Nanobody substitutions against toxin RelE

Target, toxin RelE from Gammaproteobacteria: MFSANIIRAAFKELSKLPVGLKVSMIEAIEELEAAGTDLKEPKVRDIGNGLKELRVNASEGIARGFFFFAVGQQFYVVHILQKKTQKTPKKSLDLANQRMKEIKRSLNNV

Starting nanobody, numbered sequentially along the chain: QVQLQESGGGLVQAGGSLRLSCAASGSVSNIKFMGWYRQAPGKQREFVAISYGNQYYPAGSVKGRFTISRDNAKNTVYLQMNSLEPEDTAVYYCNVIRSGKQYWGQGTQVTVSA

Predicted starting complex, target first:
């Protein structure tokens, strides 16, 4: 079992999702806690450098949760995006990478 | 299947406090996501505070005034509301999301007088 850490900025983004996408994203996070690294495509996609994408859909469209695994059987959800198109915007990928780097620095400073 | 019942609403003067309760029944083990939402007359339902496990996120307008706590022995979650303002007047709803399903209570009225 893995432990989910939803950073405050990602919690804010989760709170703004339409209800169907919010329900689906929470189900996907629960599945990721249960399955950990065993959760595979198409639900999880590797973005690169440890960043991963949790993929969900509902009647309101498509959402993505960006996360990374950390030591001690845990993962950090760093960005949640409702997509308006099929492509993930470069700004969202850059934001998720930036947040992952910031968190990894914080974890290493202890 | 989860059933939710809110209680603890009422009339209070500005600056006062209330504690809302949400009693859960049915399949209540392993609930991770809990939320409190509210709906004022003529407005859309808005989130008040959400939690996942031990992590808690209040809406900006209630940050520092409202907190969530749990009593797992009673399958009950609480919303402690302090420093209430007239703009907090609304029907307050408990929300649970579990195993891809959403559950709502019937709501409890909170009225804050000037």
């Amino acid at each position: 079992m893995f432990s989910a850490n939803i950073i405050r900025a990602a919690f804010k983004e989760l709170s703004k999702l339409p209800v169907g996408l919010k329900v689906s994203m929470i189900e996907a996070i629960e599945e990721l806690e249960a399955a950990g690294t065993d959760l595979k495509e198409p639900k999880v996609r590797d973005i690169g450098n440890g960043l991963k994408e949790l993929r969900v859909n509902a009647s309101e469209g498509i959402a993505r949760g960006f996360f990374f695994f950390a030591v001690g059987q845990q993962f950090y959800v760093v960005h949640i995006l409702q997509k308006k198109t099929q492509k993930t915007p470069k700004k969202s990928l850059d934001l998720a990478n930036q947040r992952m780097k910031e968190i990894k620095r914080s974890l290493n400073n202890v | 299947q989860v059933q939710l019942q809110e209680s603890g609403g009422g009339l209070v003067q500005a600056g006062g406090s209330l504690r809302l309760s949400c009693a859960a029944s049915g399949s209540v083990s392993n609930i991770k996501f809990m939320g409190w939402y509210r709906q004022a007359p003529g407005k859309q339902r808005e989130f008040v505070a959400i939690s996942y496990g031990n992590q808690y996120y209040p809406a900006g307008s209630v940050k520092g005034r409202f907190t969530i706590s749990r009593d797992n022995a009673k399958n009950t979650v609480y919303l402690q509301m302090n420093s209430l303002e007239p703009e907090d007047t609304a029907v307050y709803y408990c929300n649970v999301i579990r195993s891809g399903k959403q559950y709502w209570g019937q709501g409890t009225q909170v009225t804050v007088s000037a």

All structures and changes in binding described here are computed predictions, not measurements.

Round 1. Phe33Tyr + Gln102Glu ranks better than the starting nanobody and becomes the parent sequence. In CDR1, Tyr33 rests against target Ile26 as phenylalanine did, while Glu102 in CDR3 grazes target Val19, Val23 and now Lys22. An acid near that lysine may help, but the substitutions cannot be credited separately.

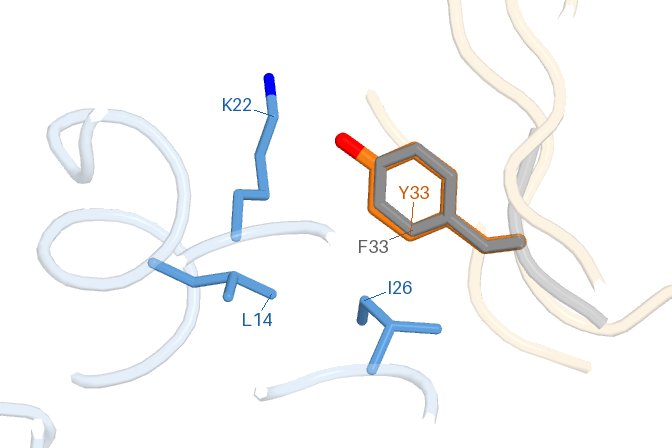
Phe33Tyr, with the old side chain gray, the new one orange, and target Leu14, Lys22 and Ile26 blue. Here and below, any dashes link polar atoms that lie close in one sampled model; only those that persist from model to model count as bonds in the text.

Round 2. Ile97Leu + Lys101Ile scores far below the parent sequence. In CDR3, Ile97 lies against Lys22, Val23 and Ile26 of a target helix, and leucine loses the Ile26 contact. Position 101 only brushes target Val23 either way, so isoleucine's branching at 97 may be what matters.

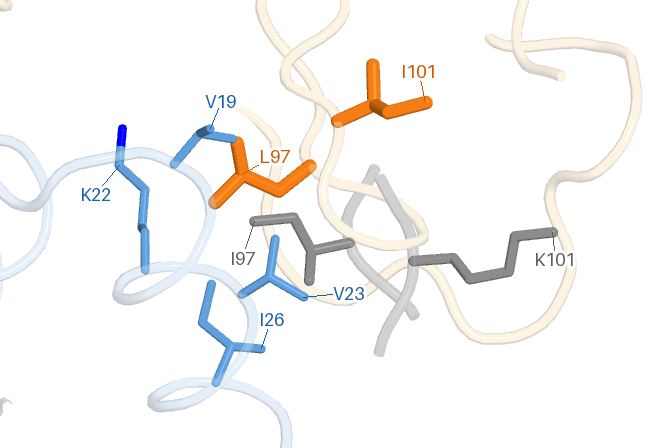
Ile97Leu + Lys101Ile beside target Val19, Lys22, Val23 and Ile26.

Round 3. Ile97Asn + Glu102Arg is computed to be strongly unfavorable. The complex is no longer placed reliably. Judging from the old contacts, polar asparagine probably suits target Val23 and Ile26 poorly, and arginine could repel target Lys22.

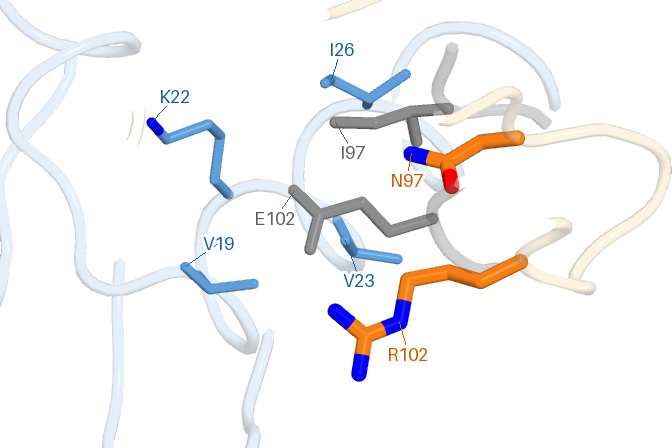
Ile97Asn + Glu102Arg with target Val19, Lys22, Val23 and Ile26.

Round 4. Tyr52Arg + Gly100Ile is much less likely to bind, by the model, and yields no dependable pose. Tyr52 in CDR2 normally covers target Ile6, Phe11, Ile26 and Ile29 and hydrogen-bonds to target Glu33. Arginine could complement that acid but seems a poor match for its hydrophobic surroundings. Isoleucine may also crowd CDR3 near target Val23 and Glu27.

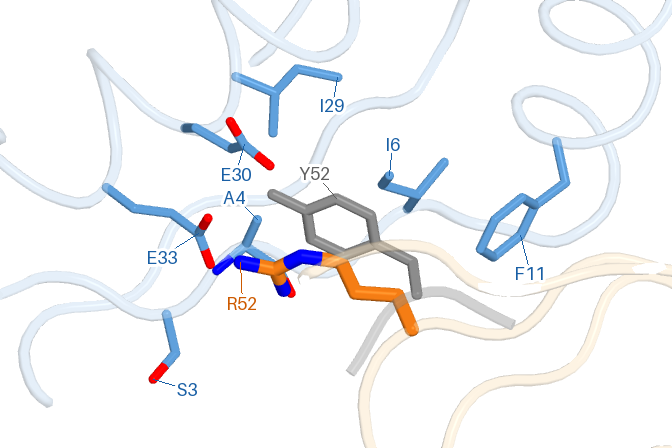
Tyr52Arg overlaid on the earlier pose, with target Ile6, Phe11, Ile29 and Glu33.

Round 5. For Tyr33Val + Gly100Thr, the predicted effect is strongly negative. With the binding mode uncertain, new contacts cannot be read. Valine removes the ring beside target Ile26, and threonine restricts a backbone that glycine leaves flexible, so either could be responsible.

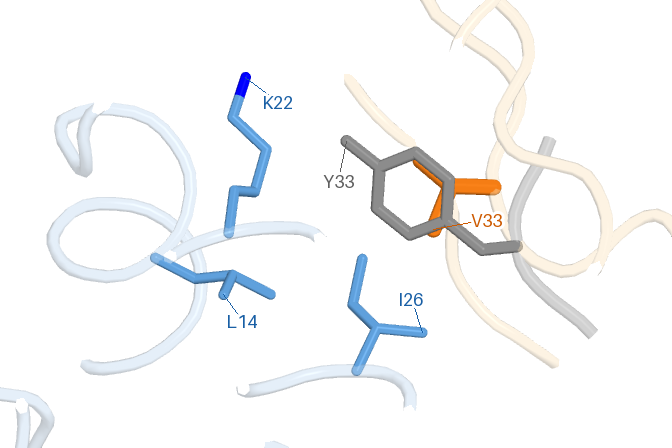
Tyr33Val with target Leu14, Lys22 and Ile26.

Round 6. Gln55Asp + Ile97Tyr ranks far worse, and no trustworthy arrangement emerges. Gln55 in CDR2 hydrogen-bonds to the backbone of target Ala4 and Ile6, whereas aspartate is shorter and lacks a side-chain donor. Tyrosine may be too bulky for Ile97's place on the target helix.

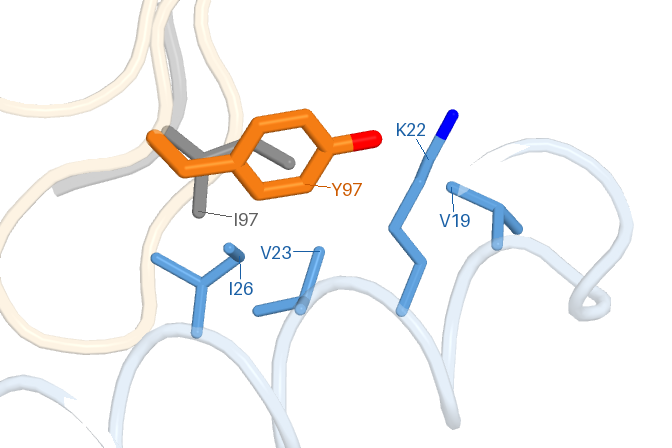
Ile97Tyr overlaid on the earlier pose, with target Lys22, Val23 and Ile26.

Round 7. Ile50Tyr + Tyr52Phe scores far below the parent sequence. Position 50 still meets target Phe11, but Phe52 loses the hydrogen bond to target Glu33 and its contacts with target Phe11 and Ile26. The missing hydroxyl is a plausible cause, as is crowding by the larger Tyr50.

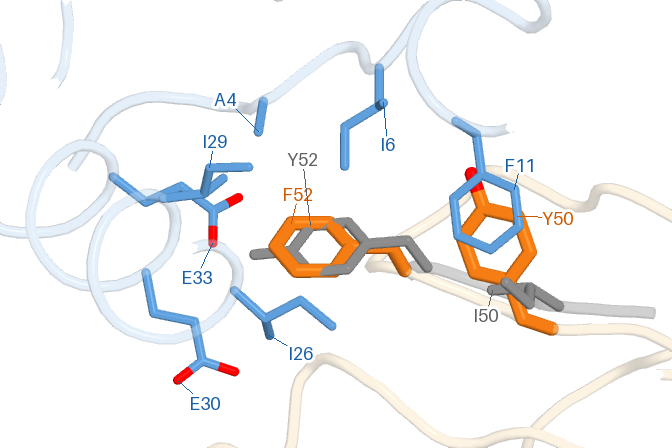
Ile50Tyr + Tyr52Phe among target Ile6, Phe11, Ile26, Ile29 and Glu33.

Round 8. Gln55Ser + Tyr56Ser is computed to be favorable and is carried forward. Ser55 gives up glutamine's contacts, while Ser56 makes a backbone hydrogen bond to target Arg8 where tyrosine had no lasting contact. Binder Tyr57 leaves target Arg8 and Lys12 and bonds to the backbone of target Ile6, and binder Tyr33 and Phe47 gain contact with target Phe11. Smaller side chains apparently let CDR2 settle differently.

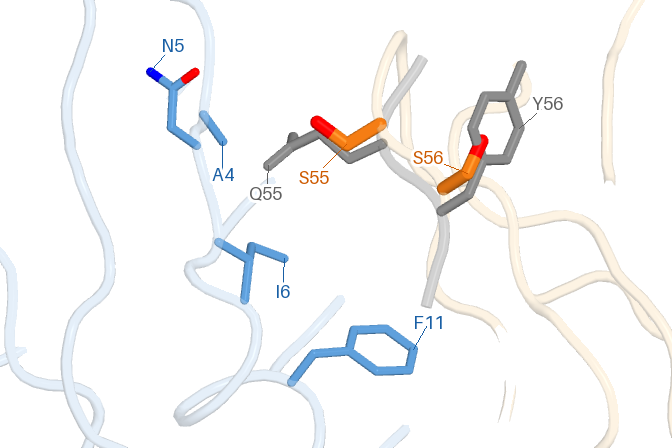
Gln55Ser + Tyr56Ser with target Ala4, Asn5, Ile6 and Phe11.

Round 9. Lys32Arg + Ser99Arg scores above the parent sequence and replaces it. Arg32 keeps the CDR1 salt bridge with target Glu33. Ser99 only skimmed target Glu27 and Glu30, whereas Arg99 forms a backbone hydrogen bond to Glu30. Added positive charge plausibly suits this acidic stretch of helix.

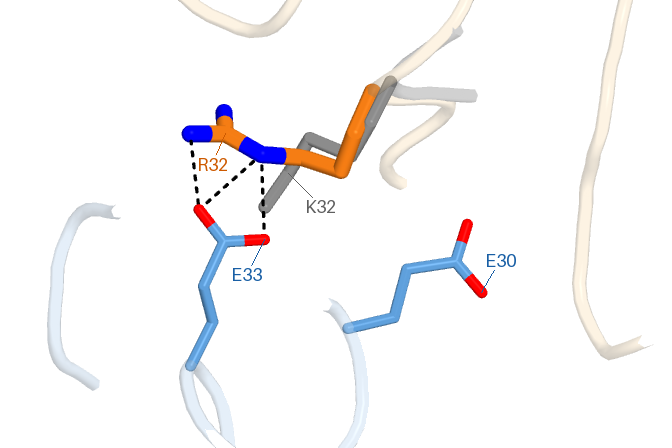
Lys32Arg beside target Glu30 and Glu33.

Round 10. Tyr33Phe + Arg98Met has a large negative predicted effect. Phe33 keeps target Ile26 but loses target Phe11, and Met98 lacks arginine's faint contact with target Glu30. The hydrogen bonds from binder Tyr57 and Arg99 also disappear, suggesting a disturbance that spreads beyond the substituted sites.

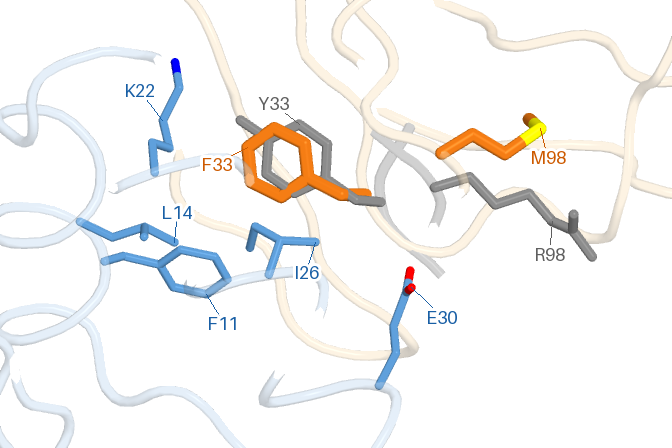
Tyr33Phe + Arg98Met with target Phe11, Ile26 and Glu30.

Round 11. Tyr52Lys + Tyr57Asp is far less likely to bind, by the model. No reliable pose results. Charged groups replace rings that cover target Ile6, Phe11, Ile26 and Ile29, probably stripping away much of the interface's hydrophobic core.

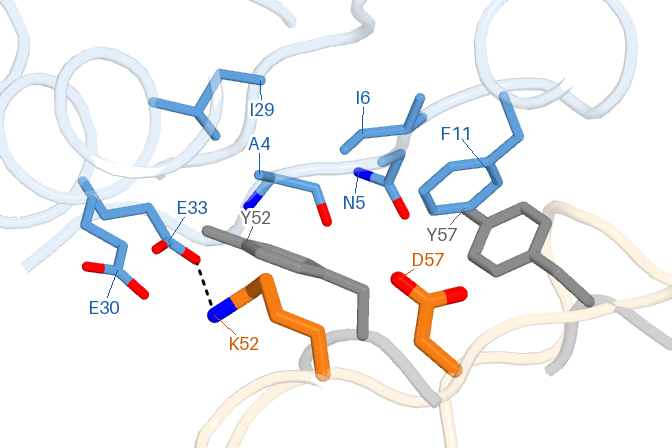
Tyr52Lys + Tyr57Asp with target Ile6, Phe11, Ile29 and Glu33.

Round 12. Arg99Lys + Lys101Met ranks about level with the parent sequence, which stays. Lys99 preserves both the charge and the backbone hydrogen bond to target Glu30. Met101 remains at the fringe of target Val23, consistent with a tolerant position.

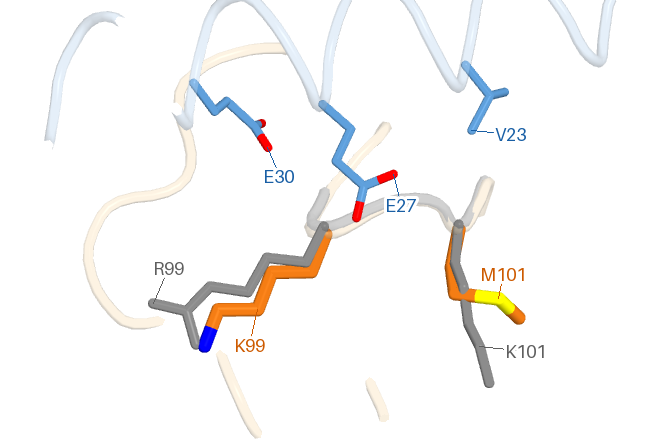
Arg99Lys + Lys101Met near target Val23, Glu27 and Glu30.

Round 13. Tyr33Ala + Ile97Val is computed to be highly unfavorable. Both still touch target Ile26, but Ala33 loses target Phe11 and Val97 loses target Lys22. Binder Tyr57 and Arg99 shed their hydrogen bonds too. The smaller side chains likely leave the interface underfilled.

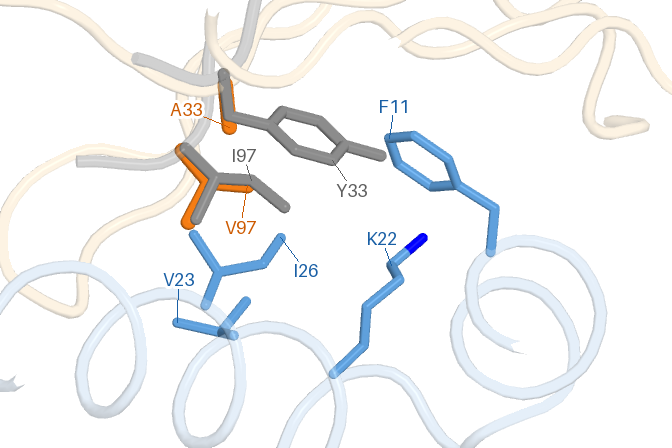
Tyr33Ala + Ile97Val with target Phe11, Lys22, Val23 and Ile26.

Round 14. Tyr57Gln + Arg99Gly ranks much worse. Gln57 stays on target Phe11 but hydrogen-bonds to target Arg8 instead of the Ile6 backbone, and Gly99 loses the bond to target Glu30. The new polar contact apparently does not compensate.

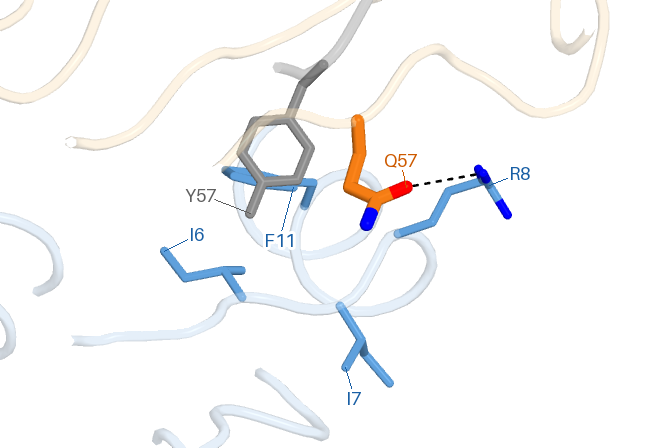
Tyr57Gln beside target Ile6, Ile7, Arg8 and Phe11.

Round 15. Ser56Met + Arg98Ile scores far below the parent sequence. Direct contacts explain little, since Ser56 now only grazes target Arg8, as methionine does, and Arg98 had just a slight contact to lose. Elsewhere, binder Tyr33 leaves target Phe11 and binder Arg99 loses its hydrogen bond. Taken with round 10, this hints that Arg98 supports the shape of CDR3.

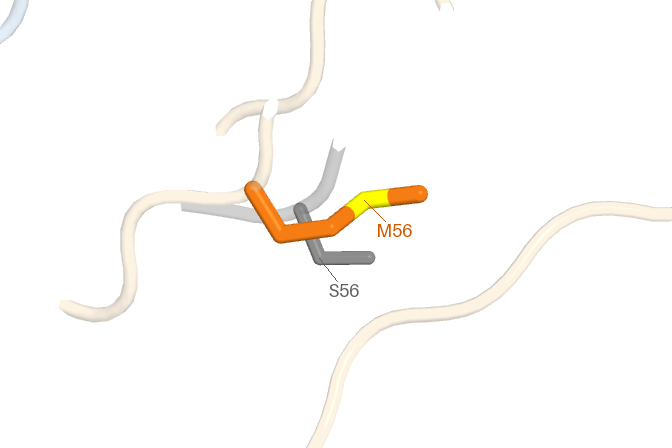
Ser56Met, with no target residue near enough to draw.

Round 16. The predicted effect of Tyr52Phe + Arg99His is negative. Phe52 retains target Ile6, Ile26 and Ile29 but cannot hydrogen-bond to target Glu33, and His99 loses the bond to target Glu30. A new salt bridge between binder Glu102 and target Lys22 seems insufficient to offset this. The drop is milder than in round 7, though the parent sequence and accompanying substitution both differ.

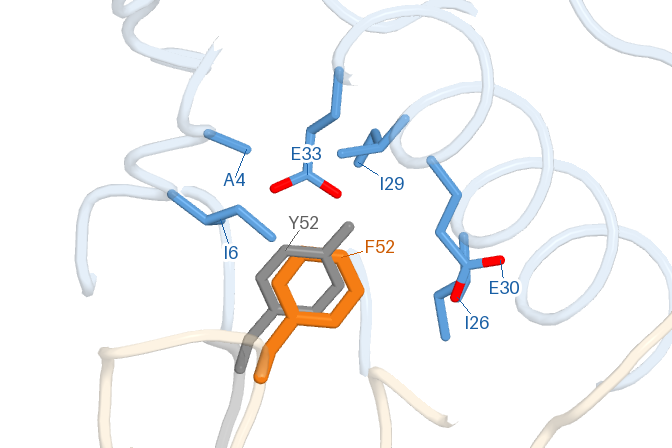
Tyr52Phe among target Ile6, Ile26, Ile29, Glu30 and Glu33.

Round 17. Tyr57Phe + Gly100Asp is much less likely to bind, by the model. Lacking the hydroxyl, Phe57 loses the bond to the target Ile6 backbone and lies against target Arg8 and Phe11. Asp100 brings negative charge up against target Glu27. Both changes plausibly contribute.

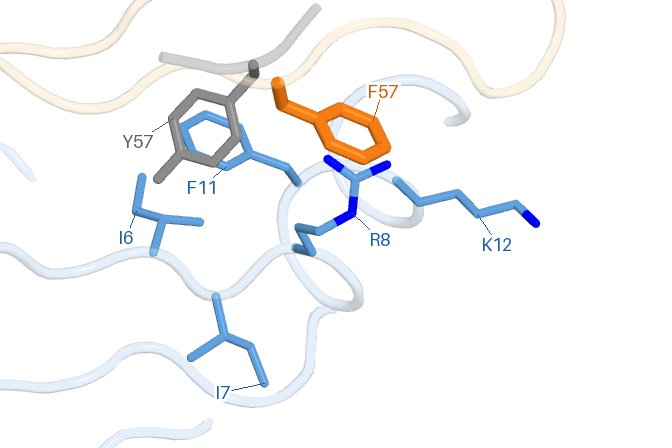
Tyr57Phe beside target Ile6, Arg8, Phe11 and Lys12.

Round 18. Ser56Asp + Lys101Arg scores about the same as the parent sequence and is not kept. Asp56 hydrogen-bonds to target Arg8 through the backbone, which need not depend on side-chain identity. Arg101, like lysine, scarcely reaches target Val23.

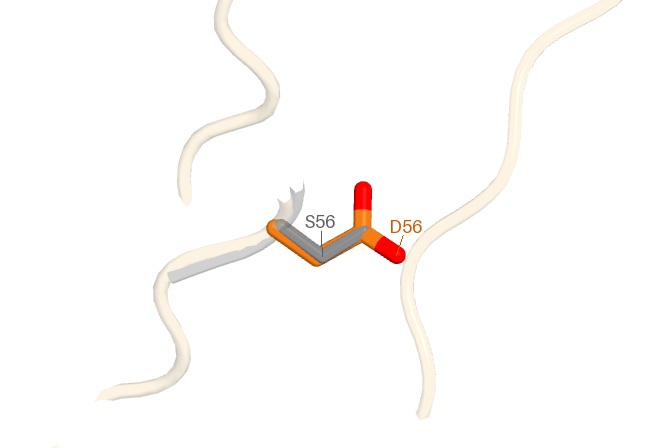
Ser56Asp, with no target residue close enough to show.

The best design combines rounds 1, 8 and 9 as Lys32Arg + Phe33Tyr + Gln55Ser + Tyr56Ser + Ser99Arg + Gln102Glu. It ranks far better than the start, and its interface is predicted with confidence.

Final sequence: QVQLQESGGGLVQAGGSLRLSCAASGSVSNIRYMGWYRQAPGKQREFVAISYGNSSYPAGSVKGRFTISRDNAKNTVYLQMNSLEPEDTAVYYCNVIRRGKEYWGQGTQVTVSA

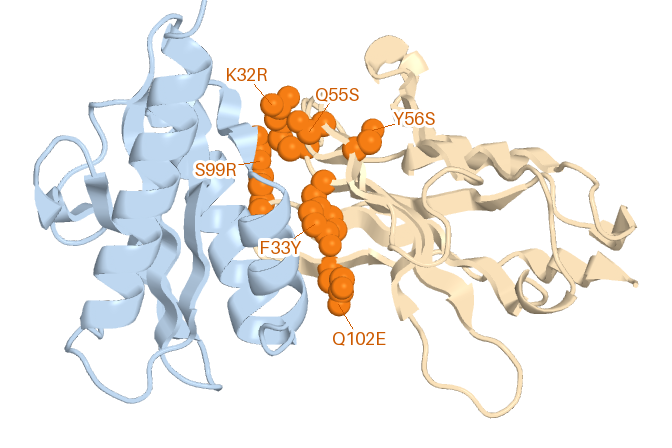
The final complex, with the target pale blue, the binder pale orange and side chains that differ from the start as orange spheres.

Against RelE, the predictions favor a hydrophobic core built around binder tyrosines. Tyr33 spans target Phe11 and Ile26, Tyr52 covers target Ile6, Ile26 and Ile29 while hydrogen-bonding to Glu33, and Tyr57 bonds to the target Ile6 backbone. Binder Ile97 fits the helix at target Lys22, Val23 and Ile26. Binder Phe47 and Ile50 also meet target Phe11, and binder Tyr37 hydrogen-bonds to target Lys22, although positions 37 and 47 are never varied.

Around this core, the predictions favor basic residues at binder positions 32 and 99, facing the target's glutamates, and small polar residues at 55 and 56, with some latitude at 101. They disfavor removing the core tyrosines' rings or hydroxyls, reshaping Ile97, enlarging Ile50, making Arg98 hydrophobic, or giving Gly100 a side chain. Every round pairs its substitutions, so these preferences for individual positions remain inferences.